Designing a nanobody against RteC

The starting design, a 120-residue nanobody, sits against a helix and neighboring loop of RteC from an unclassified Dysgonomonas. All structures and binding outcomes here are computed, not measured.

Target: MKQNTITIDKAQFEKINRLVGELNRIFKTISGDKPDTPLYWSGSKSDLVELAYGILETKRFNDGDIDIQEAVRHLSEIFSIPIQDCYDVFRAIRRRTDSRTLYLDEMKARLNQRMDDMDNGIFKKRWK

Starting binder: EVQLVESGGGLVQPGGSLRLSCTTSTSLRDFAITGWYRQAPGKQRELVASILRSGSTEYADSMKGRFTISRDNARNTVFLEMNNLTTEDTAVYYCNAYQERSGNKYSRYWGQGTQVTVSS

The predicted pose of the binder on its target:
């Protein structure tokens, strides 16, 4: 087995990183883009799969012209979370005994609480 | 009729600890969210901590690491353990419960409040 190995020293590596950073900044300036805050998924895989199926059932992905595997693939890439078998994850969701839509229920409750808190002048430092 | 009864408030020295309890008249499983708010004199009421039916918790940023919300479903009781208290924590603490009703609306219930005073 042959491996192609590229060796660079620490100073070369740091220079490359600095130049890549400068090029990225210039590219964003030329395109008119603002610097991005990193986005990653802090929840479970089941949370993301449950959300994806909910969006799919309301046809908000590509006007419904997409299957669940492709939708989850895109979301996995955007959120940097590997999901190897979304069908297996969804099978587990369907077997839940309390609520099959645990994460959607949480989203609904917390979003309504936020709106009621805001309507009643209840302070939360990070209202945005 | 839903009733929430707080207990465990009182006077404590800075650096001290208190445990607040809130007992609900119906099952905790009837509420999507239960939790604690507080209101200091001259300030807006603010969220302290909450816990969903699922067990998921939320804390205000300033309380994270010092306060712990928990519950005992068998006793219909929600707890707030408060550690490393400062004078800034002086407030009336209110238990709150949030119940889903038909039509995608929520009913909100408040306890009468329990005073917590932190002073030397």
């Amino acid at each position: 087995m042959k491996q192609n190995t590229i060796t660079i020293d620490k100073a070369q590596f740091e220079k490359i990183n600095r130049l890549v950073g400068e090029l990225n900044r210039i590219f964003k300036t030329i395109s008119g883009d603002k610097p991005d805050t990193p986005l990653y998924w802090s929840g479970s895989k089941s949370d993301l799969v449950e959300l994806a199926y909910g969006i799919l059932e309301t046809k908000r992905f590509n006007d419904g012209d997409i299957d669940i595997q492709e939708a989850v693939r895109h979301l996995s890439e955007i959120f940097s979370i590997p999901i190897q078998d979304c069908y297996d994850v969804f099978r587990a969701i369907r077997r839940r005994t309390d609520s099959r839509t645990l994460y959607l229920d949480e989203m609904k409750a917390r979003l309504n609480q936020r709106m009621d808190d805001m309507d009643n002048g209840i302070f939360k430092k990070r209202w945005k | 009729e839903v009733q929430l009864v707080e207990s465990g408030g009182g006077l404590v020295q800075p650096g001290g600890s208190l445990r607040l309890s809130c007992t609900t008249s119906t099952s905790l499983r009837d509420f999507a969210i239960t939790g604690w708010y507080r209101q200091a004199p001259g300030k807006q009421r603010e969220l302290v901590a909450s816990i969903l039916r699922s067990g998921s918790t939320e804390y205000a940023d300033s309380m994270k690491g010092r306060f712990t919300i928990s519950r005992d479903n068998a006793r219909n009781t929600v707890f707030l353990e408060m550690n490393n208290l400062t004078t800034e924590d002086t407030a009336v603490y209110y238990c709150n419960a949030y119940q889903e009703r038909s039509g995608n609306k929520y009913s909100r219930y408040w306890g009468q409040g329990t005073q917590v005073t932190v002073s030397s």

Numbering is sequential along each chain, not an antibody scheme. The binder's CDR2 loop meets target Glu106 and Arg110, while Ile33 in CDR1 rests on target Ala109, Arg110 and Gln113. CDR3 follows the helix from target Lys108 to Asp117, and the framework holds the target loop around Ile122 and Phe123. Every substitution is in the binder, and each trial builds on and is compared with the best design so far.

1. Problem: What do S56R and Y98V do? Solution: They cause a large predicted loss, with no reliable pose. Binder Ser56 had hydrogen-bonded to target Glu106, and Tyr98 to target Asn112, Gln113 and Asp116. Valine cannot make those bonds, and arginine may be repelled by target Arg110.

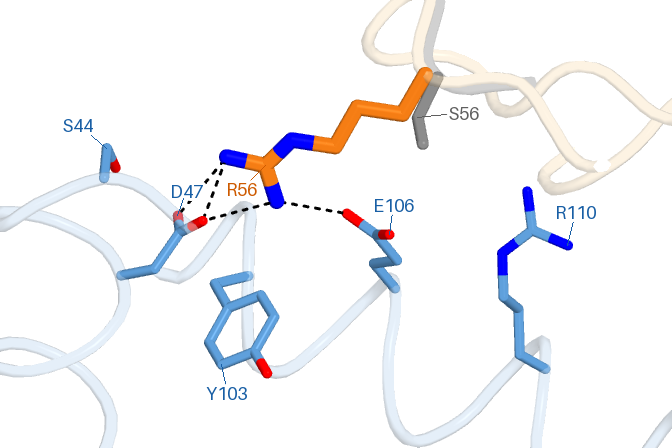
S56R near target Glu106 and Arg110, with the old side chain gray, the new one orange and target residues blue. Here and below, any dashes link polar atoms that lie close in one sampled model; the text follows the consensus of the predictions, so the two can differ.

2. Problem: How do S50E, S56W and Y98N fare? Solution: The variant is a far poorer predicted binder, and its placement is uncertain. Both serines had bonded to target Arg110. Tryptophan may crowd that area, while asparagine lacks the reach and packing surface of binder Tyr98.

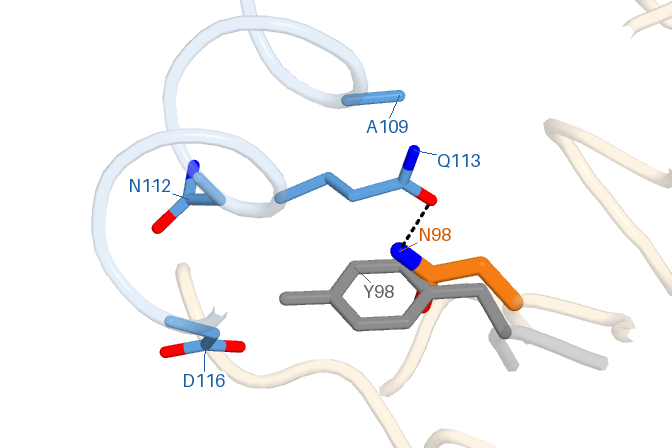
Y98N beside target Asn112, Gln113 and Asp116.

3. Problem: What follows from L52M and R108G? Solution: Predicted binding is about unchanged. Methionine packs against target Glu106 and Arg110 as leucine did. Glycine gives up the salt bridge to target Asp117, suggesting it is dispensable, and binder Asn96 replaces Tyr37 in bonding to target Gln113.

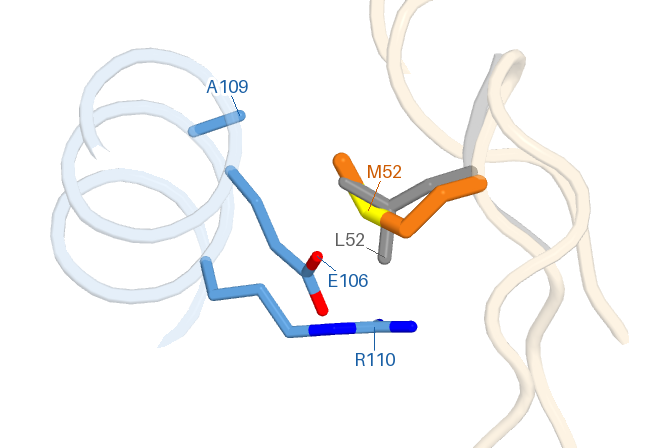
L52M beside target Glu106 and Arg110.

4. Problem: How do S56Q and E58Y compare? Solution: The pair is computed to be roughly neutral. Binder Glu58's salt bridges to target Arg110 and Lys124 disappear, as does Ser50's bond to Arg110. Gln56 only packs against target Glu106, but Tyr58 hydrogen-bonds to it and lies against Arg110, perhaps compensating.

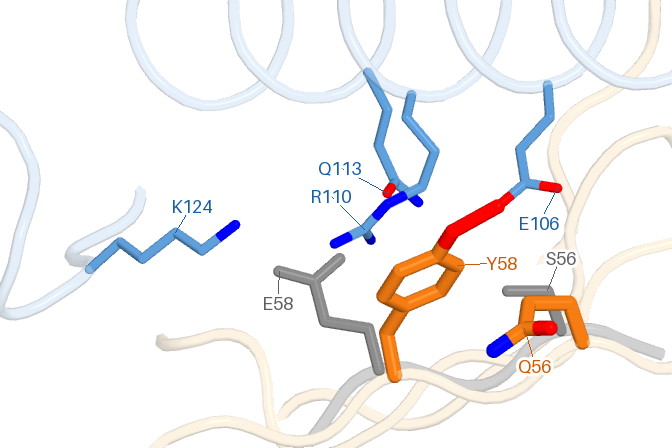
E58Y and S56Q near target Glu106, Arg110 and Lys124.

5. Problem: What happens with I33S and E58Q? Solution: They are predicted to impair binding. Serine trades isoleucine's helix packing for a hydrogen bond to target Gln113, and glutamine bonds to target Arg110 without a salt bridge. Binder Arg29 gains a salt bridge to target Asp98, but the framework releases target Phe123. Lost nonpolar contact may explain the result.

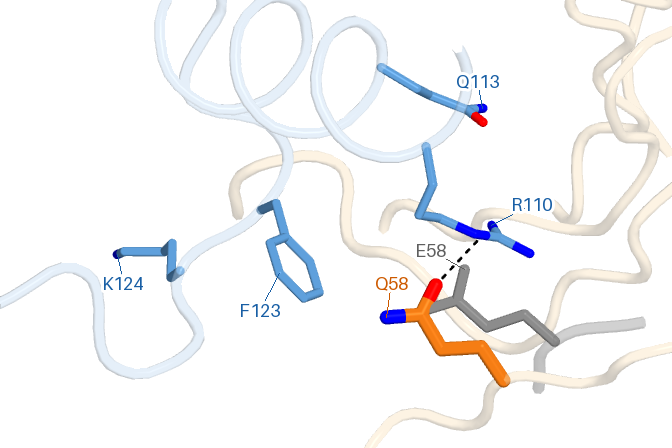
E58Q near target Arg110 and Lys124.

6. Problem: What is the effect of S50K and Y98K? Solution: The predicted loss is large, and no dependable pose emerges. Binder Lys50 would put positive charge by target Arg110, serine's former partner. Lys98 might reach target Asp116 but offers no ring to lay against the helix.

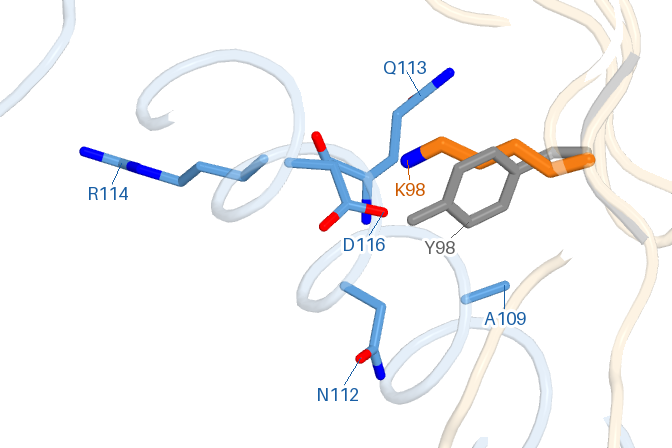
Y98K, overlaid on the earlier pose, near target Asn112, Gln113 and Asp116.

7. Problem: What comes of I33V and N96P? Solution: The pair is computed to be strongly unfavorable, leaving the pose unresolved. Valine shortens a side chain that packed on the target helix. Binder Asn96 only grazed target Gln113, so proline may instead harm the fold by distorting the strand entering CDR3.

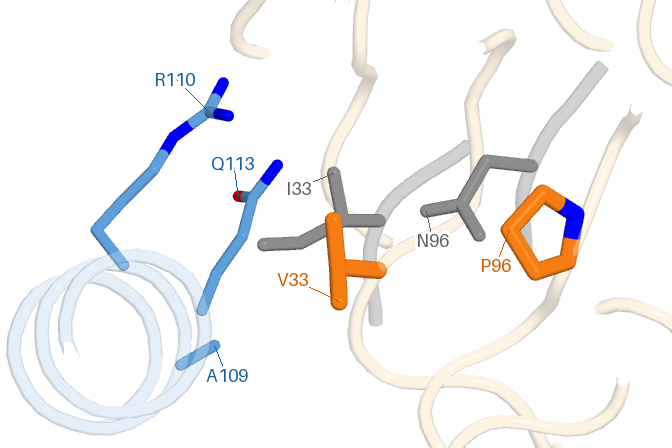
I33V and N96P near target Ala109, Arg110 and Gln113.

8. Problem: How do S50N and S56N perform? Solution: Predicted binding stays level. Binder position 50 switches its hydrogen bond from target Arg110 to Gln113, while position 56 keeps target Glu106 but loses its backbone bond to Arg110. Modest, uncharged polar side chains appear to fit here.

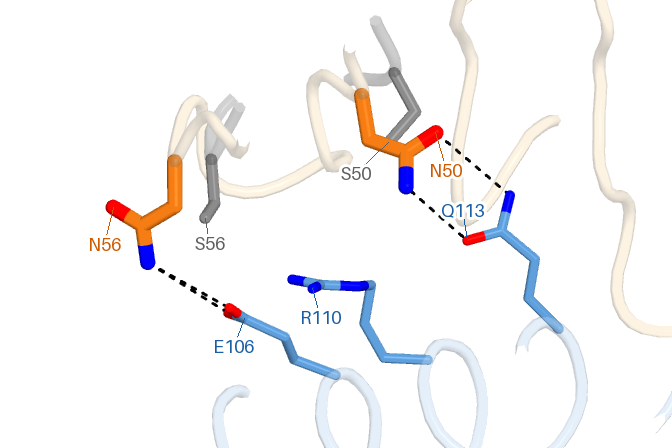
S56N and S50N near target Glu106, Arg110 and Gln113.

9. Problem: What do L52Q, E58G and Y98R do? Solution: They make a much poorer predicted binder that cannot be placed reliably. The variant gives up leucine's nonpolar packing, glutamate's salt bridges and tyrosine's ring. Every replacement of binder Tyr98 has accompanied a large predicted loss, though none was tested alone.

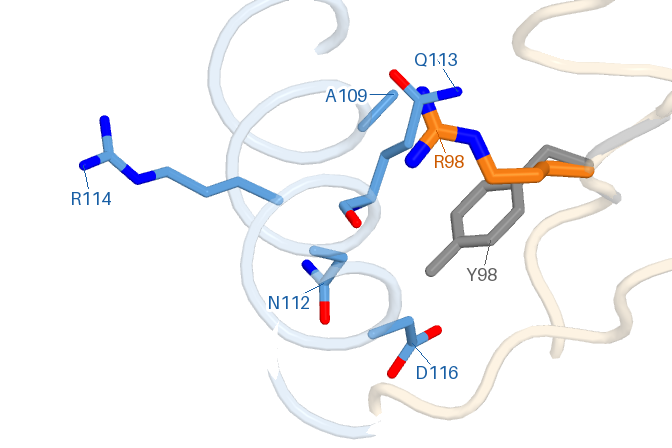
Y98R, overlaid on the earlier pose, near target Asn112, Gln113 and Asp116.

10. Problem: What follows from S50N and R108I? Solution: A large predicted loss results, without a trustworthy pose. Binder Asn50 and removal of the salt bridge to target Asp117 were each tolerated in other combinations. Branched, nonpolar isoleucine may therefore suit this acidic patch poorly, or the substitutions may be incompatible.

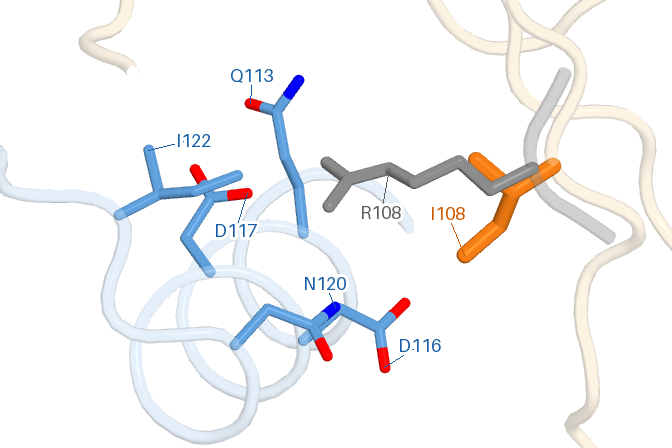
R108I near target Asp116 and Asp117.

11. Problem: How do L52A and R108N fare? Solution: They yield a predicted gain and are carried forward. Alanine keeps contact with target Glu106 but leaves Arg110, and asparagine trades the salt bridge for glancing contact with target Gln113 and Asp116. Binder Ser54 now packs on target Leu102, and Asn96 bonds to Gln113. Smaller side chains may let the binder settle closer.

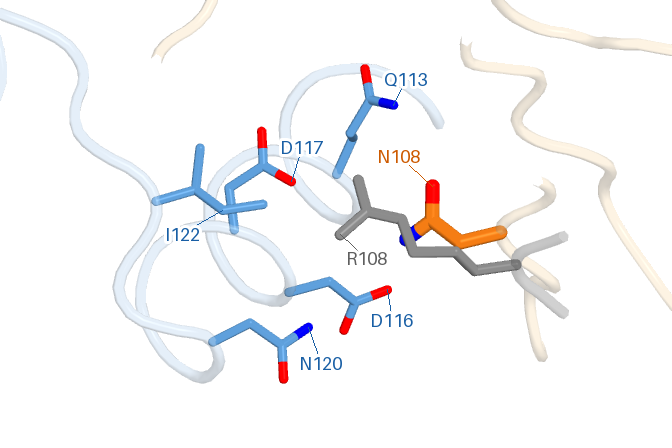
R108N near target Gln113, Asp116 and Asp117.

12. Problem: What happens with S54N, Y106A and N108R? Solution: The set is computed to be unfavorable, although arginine restores the salt bridge to target Asp117. Binder Asn54 keeps the bond to target Glu106 but leaves Leu102. Alanine abandons tyrosine's packing on target Ala109 and Asn112. Binder Tyr98 and Asn104 also lose hydrogen bonds, suggesting a loosened CDR3.

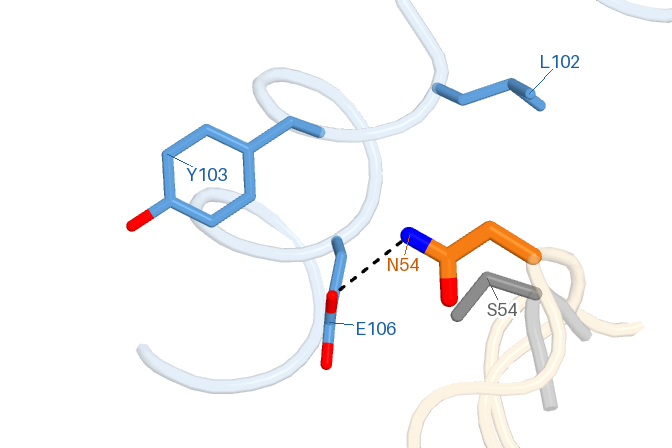
S54N beside target Leu102 and Glu106.

13. Problem: How do T34I, S56G and E58K compare? Solution: This is a better predicted binder and becomes the best design so far. Binder Ile34, like threonine, makes no lasting target contact. Glycine drops the bond to target Glu106 but keeps the backbone bond to Arg110. Lysine replaces salt bridges with packing on Arg110, near the like charge of target Lys124. Binder Arg45 takes over target Ile122 from Trp110. These contacts do not readily explain the gain.

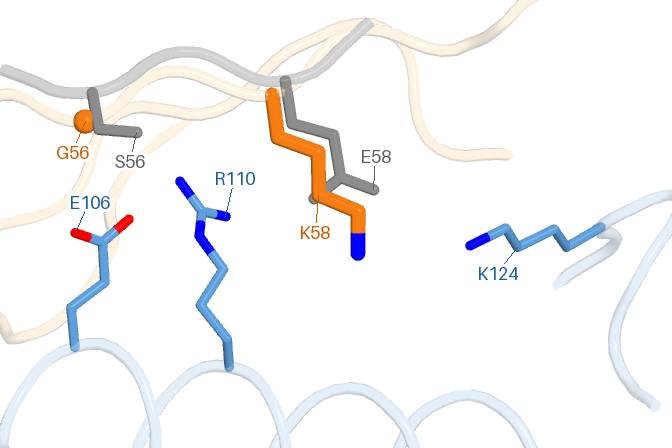
E58K and S56G near target Glu106, Arg110 and Lys124.

14. Problem: What is the effect of I51T and G56T? Solution: They are predicted to impair binding. Binder position 51 still only brushes target Arg110. Thr56 bonds to and packs on target Glu106 but loses glycine's backbone bond to Arg110, and binder Gln44 leaves target Phe123. The isoleucine may also have supported the binder's core.

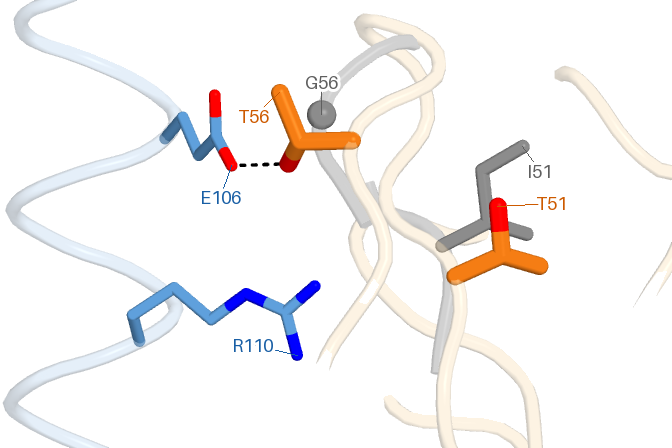
G56T and I51T near target Glu106 and Arg110.

15. Problem: What comes of R29Y and I33K? Solution: The pair is computed to be highly unfavorable, with no convincing pose. Tyrosine cannot keep binder Arg29's salt bridge to target Asp98. Lysine puts charge where isoleucine packed, plausibly repelling target Arg110.

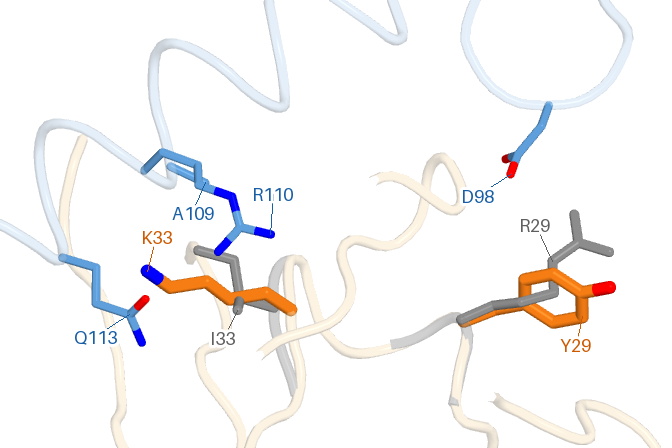
R29Y and I33K, overlaid on the earlier pose, near target Asp98, Ala109 and Arg110.

16. Problem: How do G56L and T57K perform? Solution: They give a predicted loss. Leucine keeps the backbone bond to target Arg110 and adds packing on target Glu106, while binder position 57 stays peripheral. The contacts offer no clear cause, though glycine's flexibility may matter.

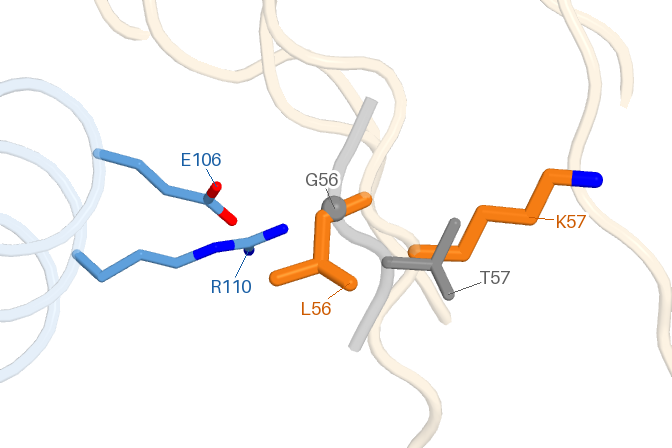
G56L and T57K near target Glu106 and Arg110.

17. Problem: What do N104G and Y106F do? Solution: They are predicted to improve binding and are kept. Glycine surrenders asparagine's bond to target Lys108, and binder Arg29 loses its salt bridge. Phenylalanine retains packing on target Ala109 and Asn112 and adds Lys108. A more flexible loop may help seat the ring.

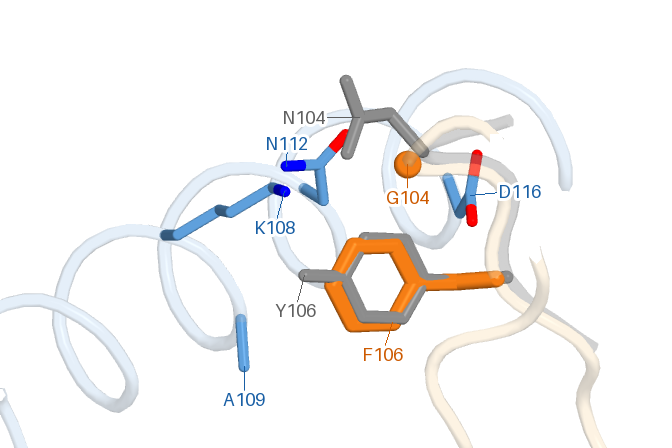
Y106F and N104G near target Lys108, Ala109 and Asn112.

18. Problem: What follows from I33D, S54Q and G104E? Solution: The variant is a far poorer predicted binder with no settled pose. Binder Ser54 had bonded to target Glu106, and Gly104 had skimmed target Lys108. Longer side chains may disturb both loops, while aspartate likely buries charge where isoleucine packed.

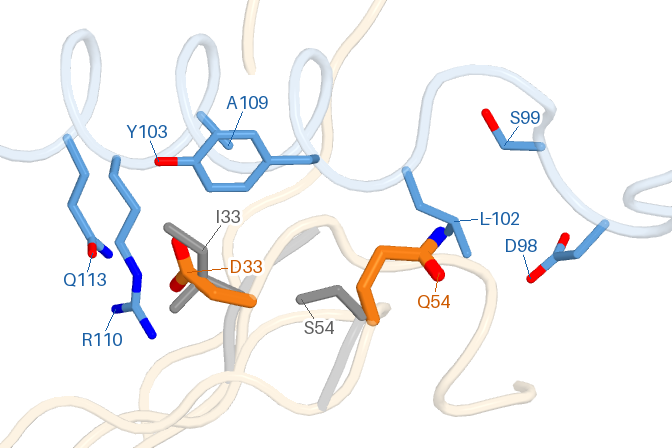
I33D and S54Q, overlaid on the earlier pose, near target Leu102, Ala109, Arg110 and Gln113.

The best design overall comes from trial 17 and carries T34I, L52A, S56G, E58K, N104G, Y106F and R108N. It is a far better predicted binder than the start, with a confidently modelled interface.

Final binder: EVQLVESGGGLVQPGGSLRLSCTTSTSLRDFAIIGWYRQAPGKQRELVASIARSGGTKYADSMKGRFTISRDNARNTVFLEMNNLTTEDTAVYYCNAYQERSGGKFSNYWGQGTQVTVSS

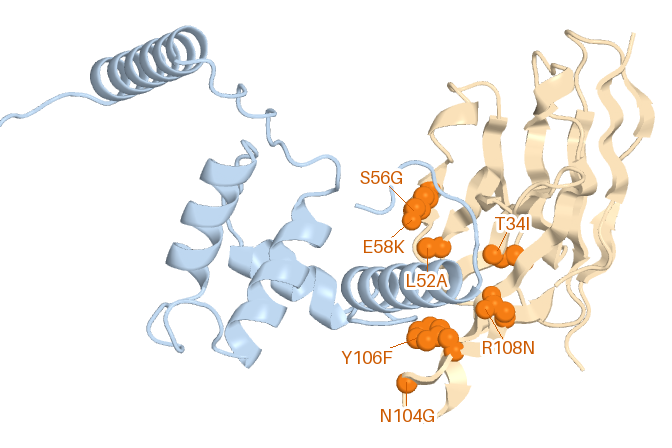
The final complex, with the target pale blue, the binder pale orange and changed side chains as orange spheres.

The predictions favor nonpolar and aromatic cover along the target helix: binder Ile33 over target Ala109, Arg110 and Gln113, binder Tyr98 bonding to target Asn112, Gln113 and Asp116, and binder Phe106 against target Lys108, Ala109 and Asn112. Around target Glu106 and Arg110, they favor small side chains, namely binder Ser50, Ala52, Ser54 and Gly56. Binder Tyr37, Gln44, Arg45 and Glu46 hold the target from Gln113 to Phe123, and binder Arg53 and Glu100 pair with target Asp98 and Lys108, though none of these was varied. The original salt bridges from binder positions 58 and 108 appear unnecessary. Since substitutions always came in groups, individual effects remain inferences, but the predictions argue against replacing binder Ile33 or Tyr98, removing the ring at 106, or introducing charge at 50, bulk at 56, proline at 96 or isoleucine at 108.